# Editing an antibody against an HxlR-type helix-turn-helix protein

The target is an HTH hxlR-type domain-containing protein from Bacteroidota: MRHTYHDIECCAAKVALDQISGKWKPIIIFHLSAGPRRFSELWREIPRVSKKVMLEQLRQLEAATLVERTVHNGFPPEVTYHLSGKGQQLAPILQQLEQWALTHIEGVVQIS

The starting antibody Fv, with heavy (HC) and light (LC) chains each numbered sequentially: VH: QVQLQQPGTDLVKPGASVKLSCKASGYTFTFLYWHWVKQRPGQGLEWIGNISLLSGTVNQNEKFKNKATLTVDKSSSTAYMHLSSLTSEDSAVYYCAITWWVIDYWGQGTTLTVSS VL: DIVMTQSQKFMSTSVGDRVSVTCKASQNVGNFLAWYQQKPGQSPKALIYSASNRHSGVPDRFTGSGSGTDFTLTISDVQSEDLTEYFCEQLASGLATFGGGTKLEIK

Computed backbone of the complex, before any changes:
């Protein structure tokens, strides 16, 4: 883990945003803030993401230690994804960011 | 602020069906889970199920699979729960709630009385 | 299904005391546990999410702790308005489950 920053004004904030940037990562974190999900359950919740893209996003979120996998005993083994403790602390911050965007950015709310 | 509006009471006869409503107002969120919770007089809380605003996916307590049907109307920000084949065991307060990230908002509940 | 057990249905306490309400899960639920307060004739009010995080506006005297299977809601410096009912709820299985409730009564 690095403690040095390349941008004096926003290095820590930029580092945080880089871990969650992109189309899918905030949406994945949102769904997992409501509880653990199997891959298929999570994929069902995000209708436009391909299986390949979602597996890659989950792998990146695991690498960032924001999401964890739990393997449950049985045959076949059941795997669920859930927010880590770090991810759980991030969820209310993302909620506040979304609230700010809904207030200040036109056209951000497009529910179809 | 965000408010969930539920009718206060409903009186129905055994064997009938009822459709309970829950209308959100005050602000519109992009992602929500709508929950329904049953509470019989003097008893605890019993989770019925939820429905995702984004995908329409329903997660439901197996106990209620043949009793309750959950739907949402995105254009009116209203969730519905249809209860069928009513008996006296269905007399309860029914709460709707929404979850937005870590925030919960609760309706005041609808008191359903099933009586001849 | 994950069963949530609040072993004490009723607990006696006094204003100014410290009281702890317990909740036990039949399976590991990680940190995916919430606490609710319900006053008579009212809808539940969320107190704690993710086992230990207070909701906005919840007084500091409410503290959630625990993880896995054993959880505690602690109320320090109990106030008269706190003498009501408390429920835990697990959120770990994609299916929510409430505990049976614990009612705090005046001693």
């Amino acid at each position: 883990m690095r403690h040095t920053y390349h941008d004096i004004e926003c290095c820590a904030a930029k580092v945080a945003l880089d871990q969650i940037s992109g189309k899918w990562k905030p949406i994945i974190i949102f769904h997992l803030s409501a509880g653990p999900r199997r891959f298929s359950e999570l994929w069902r919740e995000i209708p436009r993401v391909s299986k390949k893209v979602m597996l890659e996003q989950l792998r990146q979120l695991e690498a960032a230690t924001l999401v964890e996998r739990t393997v449950h005993n049985g045959f076949p083994p059941e795997v669920t994804y859930h927010l880590s403790g770090k991810g759980q602390q991030l969820a209310p911050i993302l909620q506040q960011l979304e609230q700010w965007a809904l207030t200040h950015i036109e056209g951000v709310v497009q529910i179809s | 602020q965000v408010q969930l509006q539920q009718p206060g009471t409903d009186l129905v006869k055994p064997g009938a069906s009822v459709k309970l409503s829950c209308k959100a107002s005050g602000y519109t969120f992009t992602f929500l889970y709508w929950h329904w919770v049953k509470q019989r007089p003097g008893q605890g809380l019993e989770w019925i199920g939820n429905i995702s605003l984004l995908s329409g996916t329903v997660n439901q307590n197996e106990k209620f699979k043949n009793k309750a049907t959950l739907t949402v109307d995105k254009s009116s920000s209203t969730a519905y729960m249809h209860l069928s084949s009513l008996t006296s065991e269905d007399s309860a307060v029914y709460y709707c709630a929404i979850t937005w990230w870590v925030i919960d908002y609760w309706g005041q509940g609808t008191t359903l009385t099933v009586s001849s | 299904d994950i069963v949530m057990t609040q072993s004490q249905k009723f607990m006696s306490t006094s204003v100014g005391d410290r009281v702890s309400v317990t909740c036990k899960a039949s399976q590991n639920v990680g940190n995916f546990l919430a606490w609710y307060q319900q006053k008579p004739g009212q809808s539940p009010k969320a107190l704690i999410y993710s086992a230990s995080n207070r909701h906005s506006g919840v007084p500091d005297r409410f503290t959630g702790s625990g993880s896995g299977t054993d959880f505690t809601l602690t109320i320090s410096d109990v106030q008269s308005e706190d003498l009501t009912e408390y429920f835990c709820e697990q959120l770990a299985s994609g299916l929510a489950t409430f505990g049976g409730g614990t009612k705090l009564e005046i001693k």

All structures and effects on binding described here are computer predictions, not measurements.

1. What does HC W100H, in CDR-H3, do to the starting design? The variant ranks lower. The tryptophan lies against target Q95, E98, Q99 and L102 and hydrogen-bonds to E98, whereas the histidine version cannot be placed reliably. A smaller, more polar ring probably covers too little of this helix.

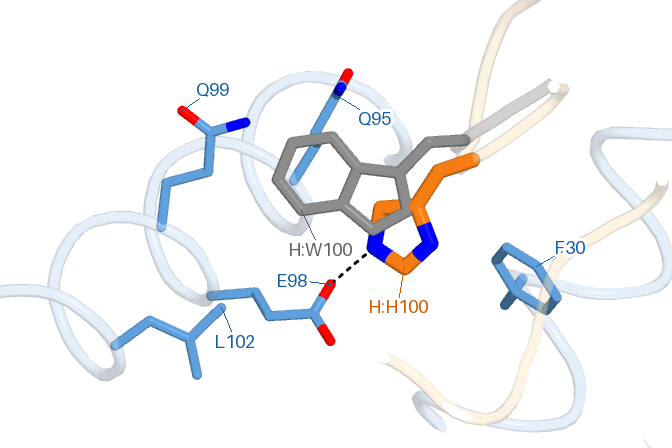
HC W100H beside target Q95, E98, Q99 and L102, with the old side chain gray, the new one orange and target residues blue. Each close-up shows one of several predicted models, with close polar atoms joined by dashes; the text follows the consensus of the predictions, so the two can differ.

2. How does HC N59R fare together with LC L91G? The ranking is essentially unchanged, and neither edit is kept. In CDR-H2, the asparagine only grazes the target, while arginine forms salt bridges with target E41 and E45. It also approaches the positive target R37 and R44, so attraction and repulsion may cancel. LC position 91 stays peripheral.

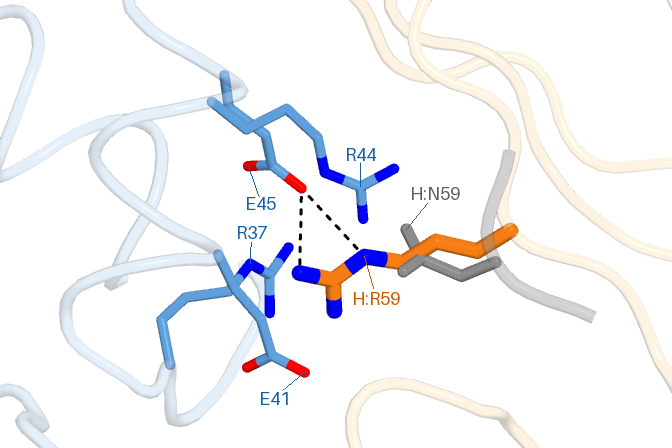
HC N59R with target R37, E41, R44 and E45.

3. What happens with HC Y27L in CDR-H1 and HC V102P in CDR-H3? This pair is expected to be a much weaker binder. The tyrosine rests on target L102 and the valine on target P92, but the variant has no dependable placement. Proline may distort the loop, though either edit could be responsible.

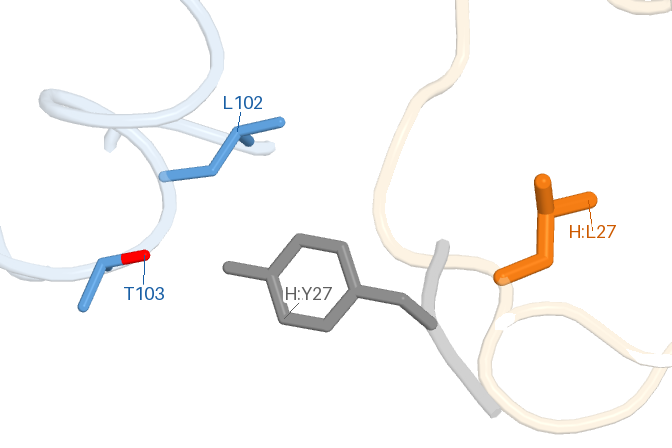
HC Y27L, laid onto the parent's pose, with target L102 and T103.

4. How does the design respond to HC T57W with LC L91V? It ranks far lower. The CDR-H2 threonine sits against target R44 and E45, and the CDR-L3 leucine brushes target A34 to P36. The variant's binding mode is uncertain; one possibility is that tryptophan is too bulky for this charged patch.

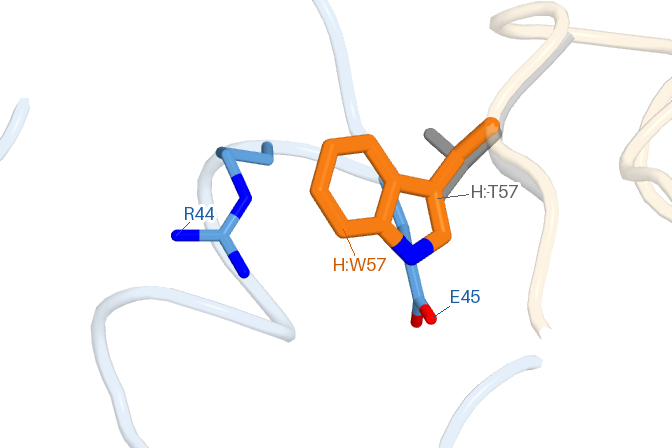
HC T57W with target R44 and E45.

5. What about HC Y33S combined with LC L91F? The result is a poorer predicted binder, without a trustworthy pose. The CDR-H1 tyrosine touches target F30, A34 and E45 and hydrogen-bonds to target H31 and R37. Serine is probably too short to do both jobs, although the LC edit may also contribute.

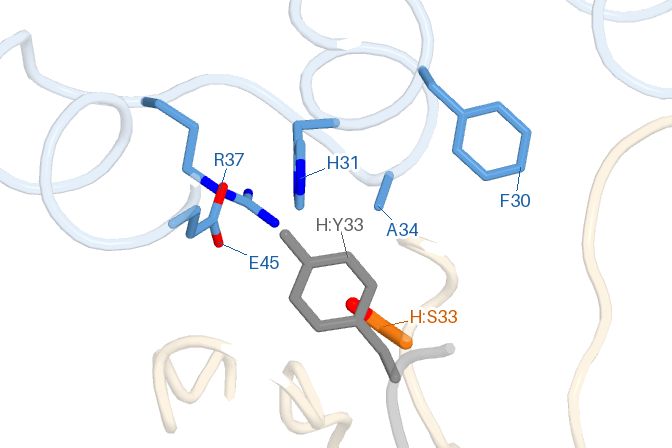
HC Y33S with target F30, H31, A34, R37 and E45.

6. Do HC Y27F and HC L54I make a difference? The variant ranks about level with the parent sequence, which stays. Phenylalanine gives up the tyrosine's contact with target L102, and the LC loses a hydrogen bond to target Q89. Meanwhile the CDR-H2 isoleucine and HC T30 reach target I111, so these peripheral gains and losses may balance.

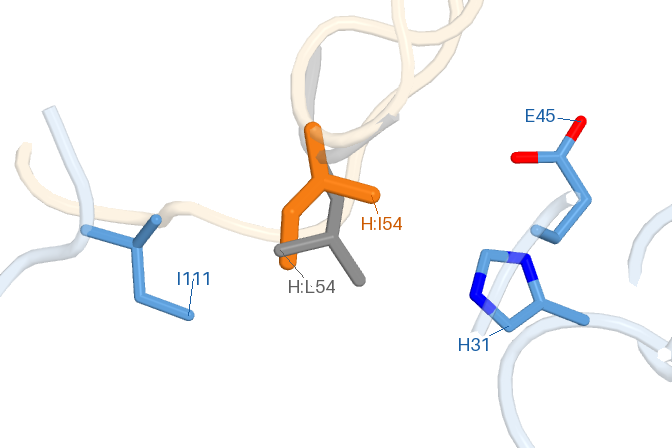
HC L54I with target H31, E45 and I111.

7. What does HC Y33N do alone? A much weaker binder is expected, and no convincing pose emerges. Asparagine can hydrogen-bond, but it lacks the ring that meets target F30 and A34 and the length that reaches target H31 and R37. As a single edit, this points directly to the tyrosine's importance.

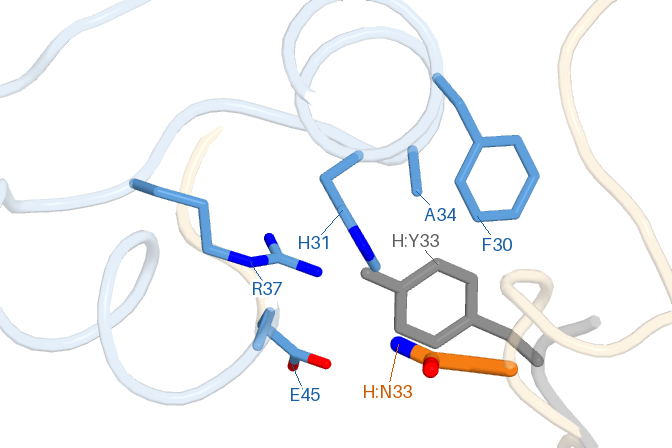
HC Y33N, laid onto the parent's pose, with target F30, H31, A34, R37 and E45.

8. And HC T57N by itself? It ranks higher and becomes the parent sequence. Where threonine simply leans on target R44 and E45, asparagine hydrogen-bonds to the R44 backbone. HC W101 also gains a backbone hydrogen bond to target S33. A compact amide seems well suited to this polar edge.

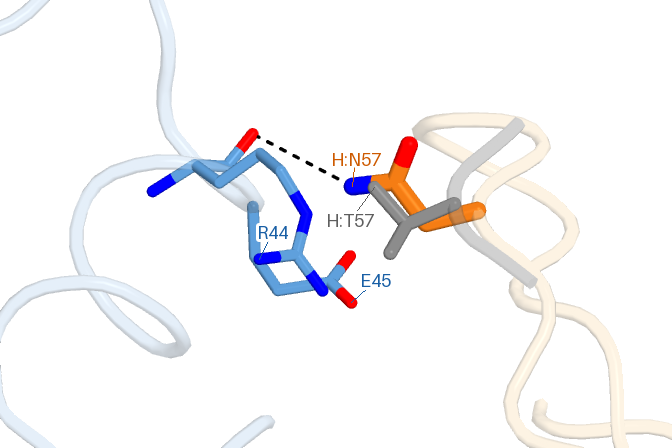
HC T57N with target R44 and E45.

9. What comes of HC F31I with LC F32Y? The pair makes a better predicted binder, and both edits are carried forward. In CDR-H1, isoleucine keeps the hydrophobic contacts with target I27 and F30 and adds target E98. In CDR-L1, tyrosine stays against target P36 and H82 and hydrogen-bonds to the backbone of target L32 and L83. Its hydroxyl plausibly anchors the ring, but the two edits' shares cannot be separated.

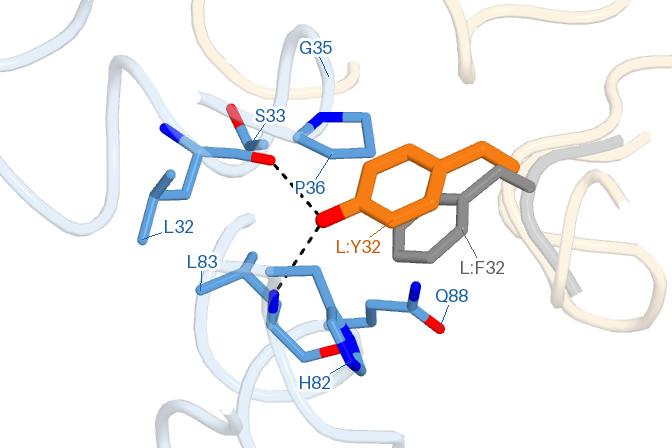
LC F32Y with target L32, S33, G35, P36, H82, L83 and Q88.

10. How do LC G30Y and LC A92G perform? Together they are expected to give a stronger binder, and both join the parent sequence. The CDR-L1 glycine has no lasting contact, whereas tyrosine lies on target P36 and H82 and hydrogen-bonds to target T70. LC position 92 only skims target P36 before and after, so the added aromatic surface is the likelier explanation.

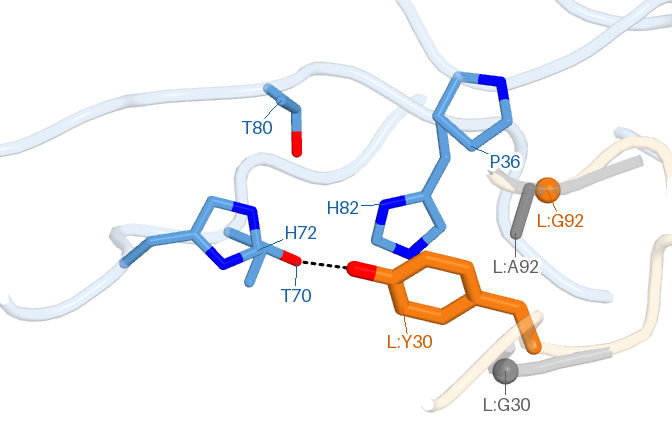
LC G30Y and A92G with target P36, T70, H72, T80 and H82.

11. What follows from HC S52I and HC V102G? The design ranks higher, and the parent sequence takes both edits. The CDR-H2 isoleucine trades serine's hydrogen bond to target E45 for packing against that residue. In CDR-H3, glycine gives up valine's contacts with target A91 and P92 but makes a backbone hydrogen bond to target S33. Removing the side chain may let the loop settle closer, although either edit could supply the gain.

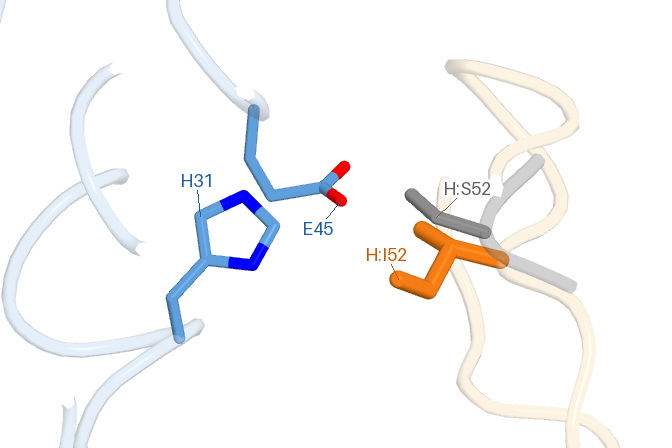
HC S52I with target H31 and E45.

12. What is the effect of HC I31P with LC G92I? Predicted binding is much weaker. Isoleucine at HC 31 rests on target I27 and F30, while proline hardly reaches F30. Nearby, HC Y33 loses target F30 and HC T30 loses its hydrogen bond to target E98. Proline may reshape CDR-H1, and the new LC isoleucine's contact with target P36 does not rescue the pair.

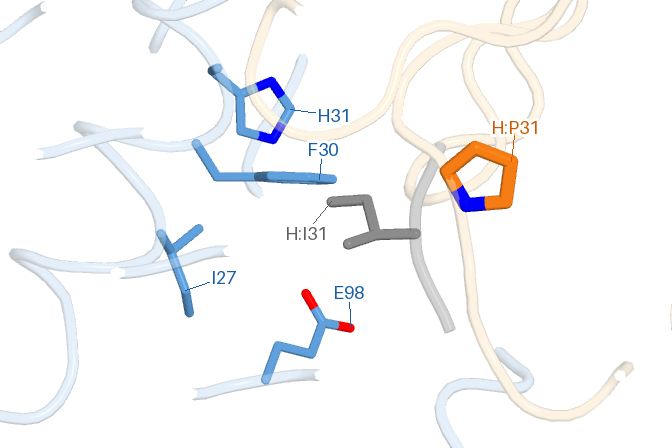
HC I31P with target I27, F30, H31 and E98.

13. Where do HC T30I and LC N31T leave the design? It ranks far below the parent sequence. The HC threonine hydrogen-bonds to target E98 and touches target V109. Isoleucine instead meets target F30, E98, L102 and Q110, bonding to E98 through its backbone, and the LC threonine bonds to target Q88. HC Y27 and T28 lose contacts, hinting at a shifted loop, but the contacts do not clearly explain so large a drop.

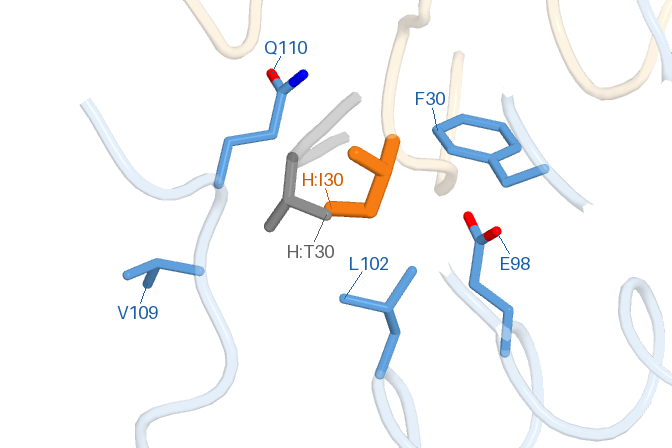
HC T30I with target F30, E98, L102, V109 and Q110.

14. How does HC N57Y fare alongside HC W101V? This is a far poorer predicted binder. The CDR-H3 tryptophan fits among target I29, F30, A91, L94 and Q95 and hydrogen-bonds to target E98. Valine loses I29, L94 and that bond, probably leaving a hydrophobic pocket underfilled. The tyrosine bonds to target R44 but drops asparagine's bond to target E45, so both edits may cost something.

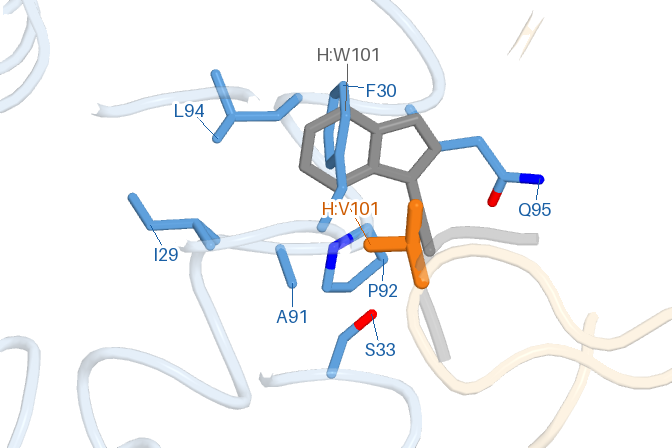
HC W101V with target I29, F30, S33, A91, P92, L94 and Q95.

15. What do HC T28S and LC Y32E bring? The variant ranks much lower. Serine loses the threonine's contact with target V109. Glutamate keeps only target P36, surrendering the tyrosine's packing on target G35 and H82 and its bonds to the backbone of target L32 and L83. A flexible, charged side chain seems a poor substitute for the ring, though its effect is not isolated.

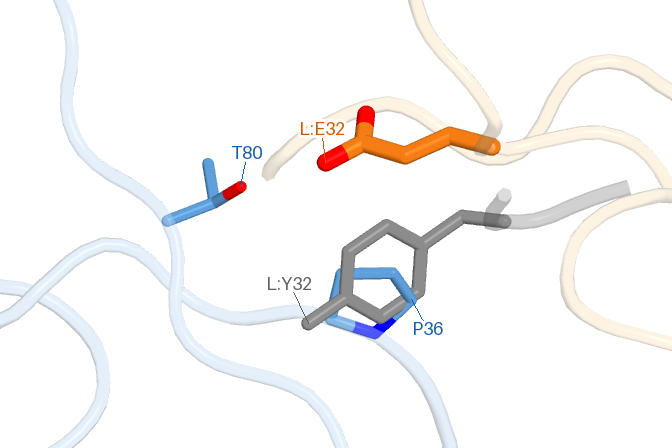
LC Y32E, with the parent laid onto the new pose, near target P36 and T80.

16. What happens when HC Y33H is paired with LC G94D? A weaker binder is expected. Histidine retains target F30 and A34 and the hydrogen bond to target H31, but no longer reaches target R37. The CDR-L3 aspartate lands near the likewise negative target E41. Shorter reach and charge repulsion could both contribute.

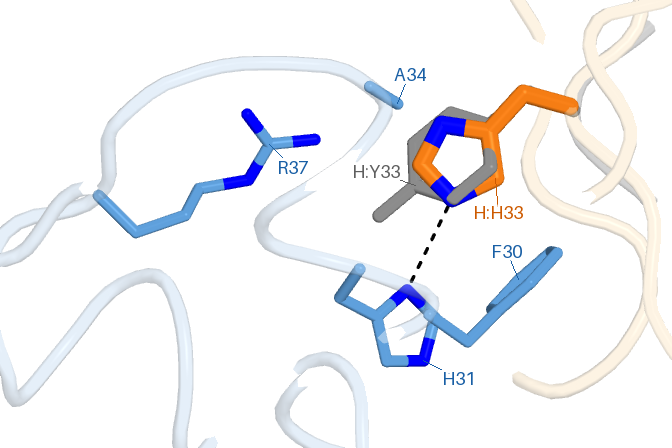
HC Y33H with target F30, H31, A34 and R37.

17. What if HC G102V and LC Y32F restore two starting residues? The design ranks far lower. Valine touches target P92 but lacks glycine's backbone bond to target S33. Phenylalanine still packs widely, including on target P36 and H82, yet has no hydroxyl for the backbone of target L32 and L83. Hydrogen bonds at one or both sites appear to matter more than the packing that replaces them.

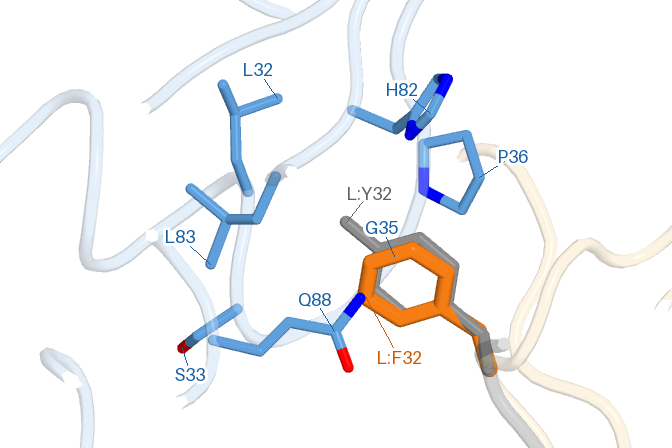
LC Y32F with target L32, S33, G35, P36, H82, L83 and Q88.

The best design is the parent sequence from round 11, carrying HC F31I, S52I, T57N and V102G with LC G30Y, F32Y and A92G. It is a far better predicted binder than the start, with a confidently modelled interface.

Its sequence is: VH: QVQLQQPGTDLVKPGASVKLSCKASGYTFTILYWHWVKQRPGQGLEWIGNIILLSGNVNQNEKFKNKATLTVDKSSSTAYMHLSSLTSEDSAVYYCAITWWGIDYWGQGTTLTVSS VL: DIVMTQSQKFMSTSVGDRVSVTCKASQNVYNYLAWYQQKPGQSPKALIYSASNRHSGVPDRFTGSGSGTDFTLTISDVQSEDLTEYFCEQLGSGLATFGGGTKLEIK

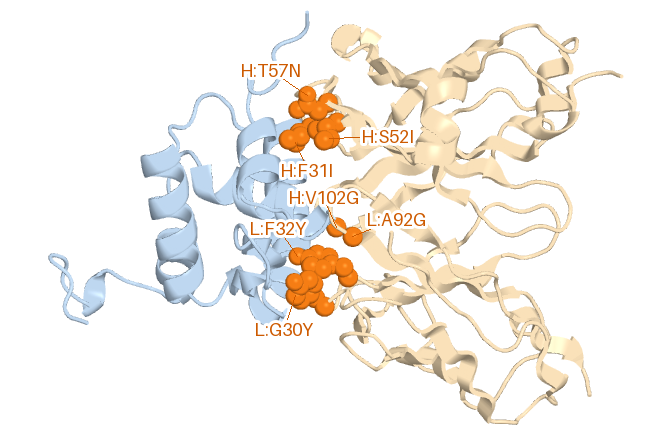
The final complex, with the target pale blue, the binder pale orange and side chains that differ from the start as orange spheres.

The predictions favor large aromatics at the centre of the interface: HC W100 along target Q95 to L102, HC W101 among target I29, F30 and L94, and HC Y33 spanning target F30, H31, A34 and R37. They also favor tyrosines at LC 30 and 32, covering target P36 and H82, with the latter bonding to the target backbone.

Around these, the preferred design has a compact amide at HC 57 beside target R44 and E45, isoleucines at HC 31 and 52, and glycine at HC 102, whose backbone meets target S33. Apart from the amide, those preferences come from paired edits, as do the LC tyrosines, and are less certain.

The predictions argue against shrinking the central aromatics. More tentatively, they discourage proline at HC 31 or 102, bulky rings at HC 57, isoleucine in place of HC T30, and acidic residues at LC 32 or 94.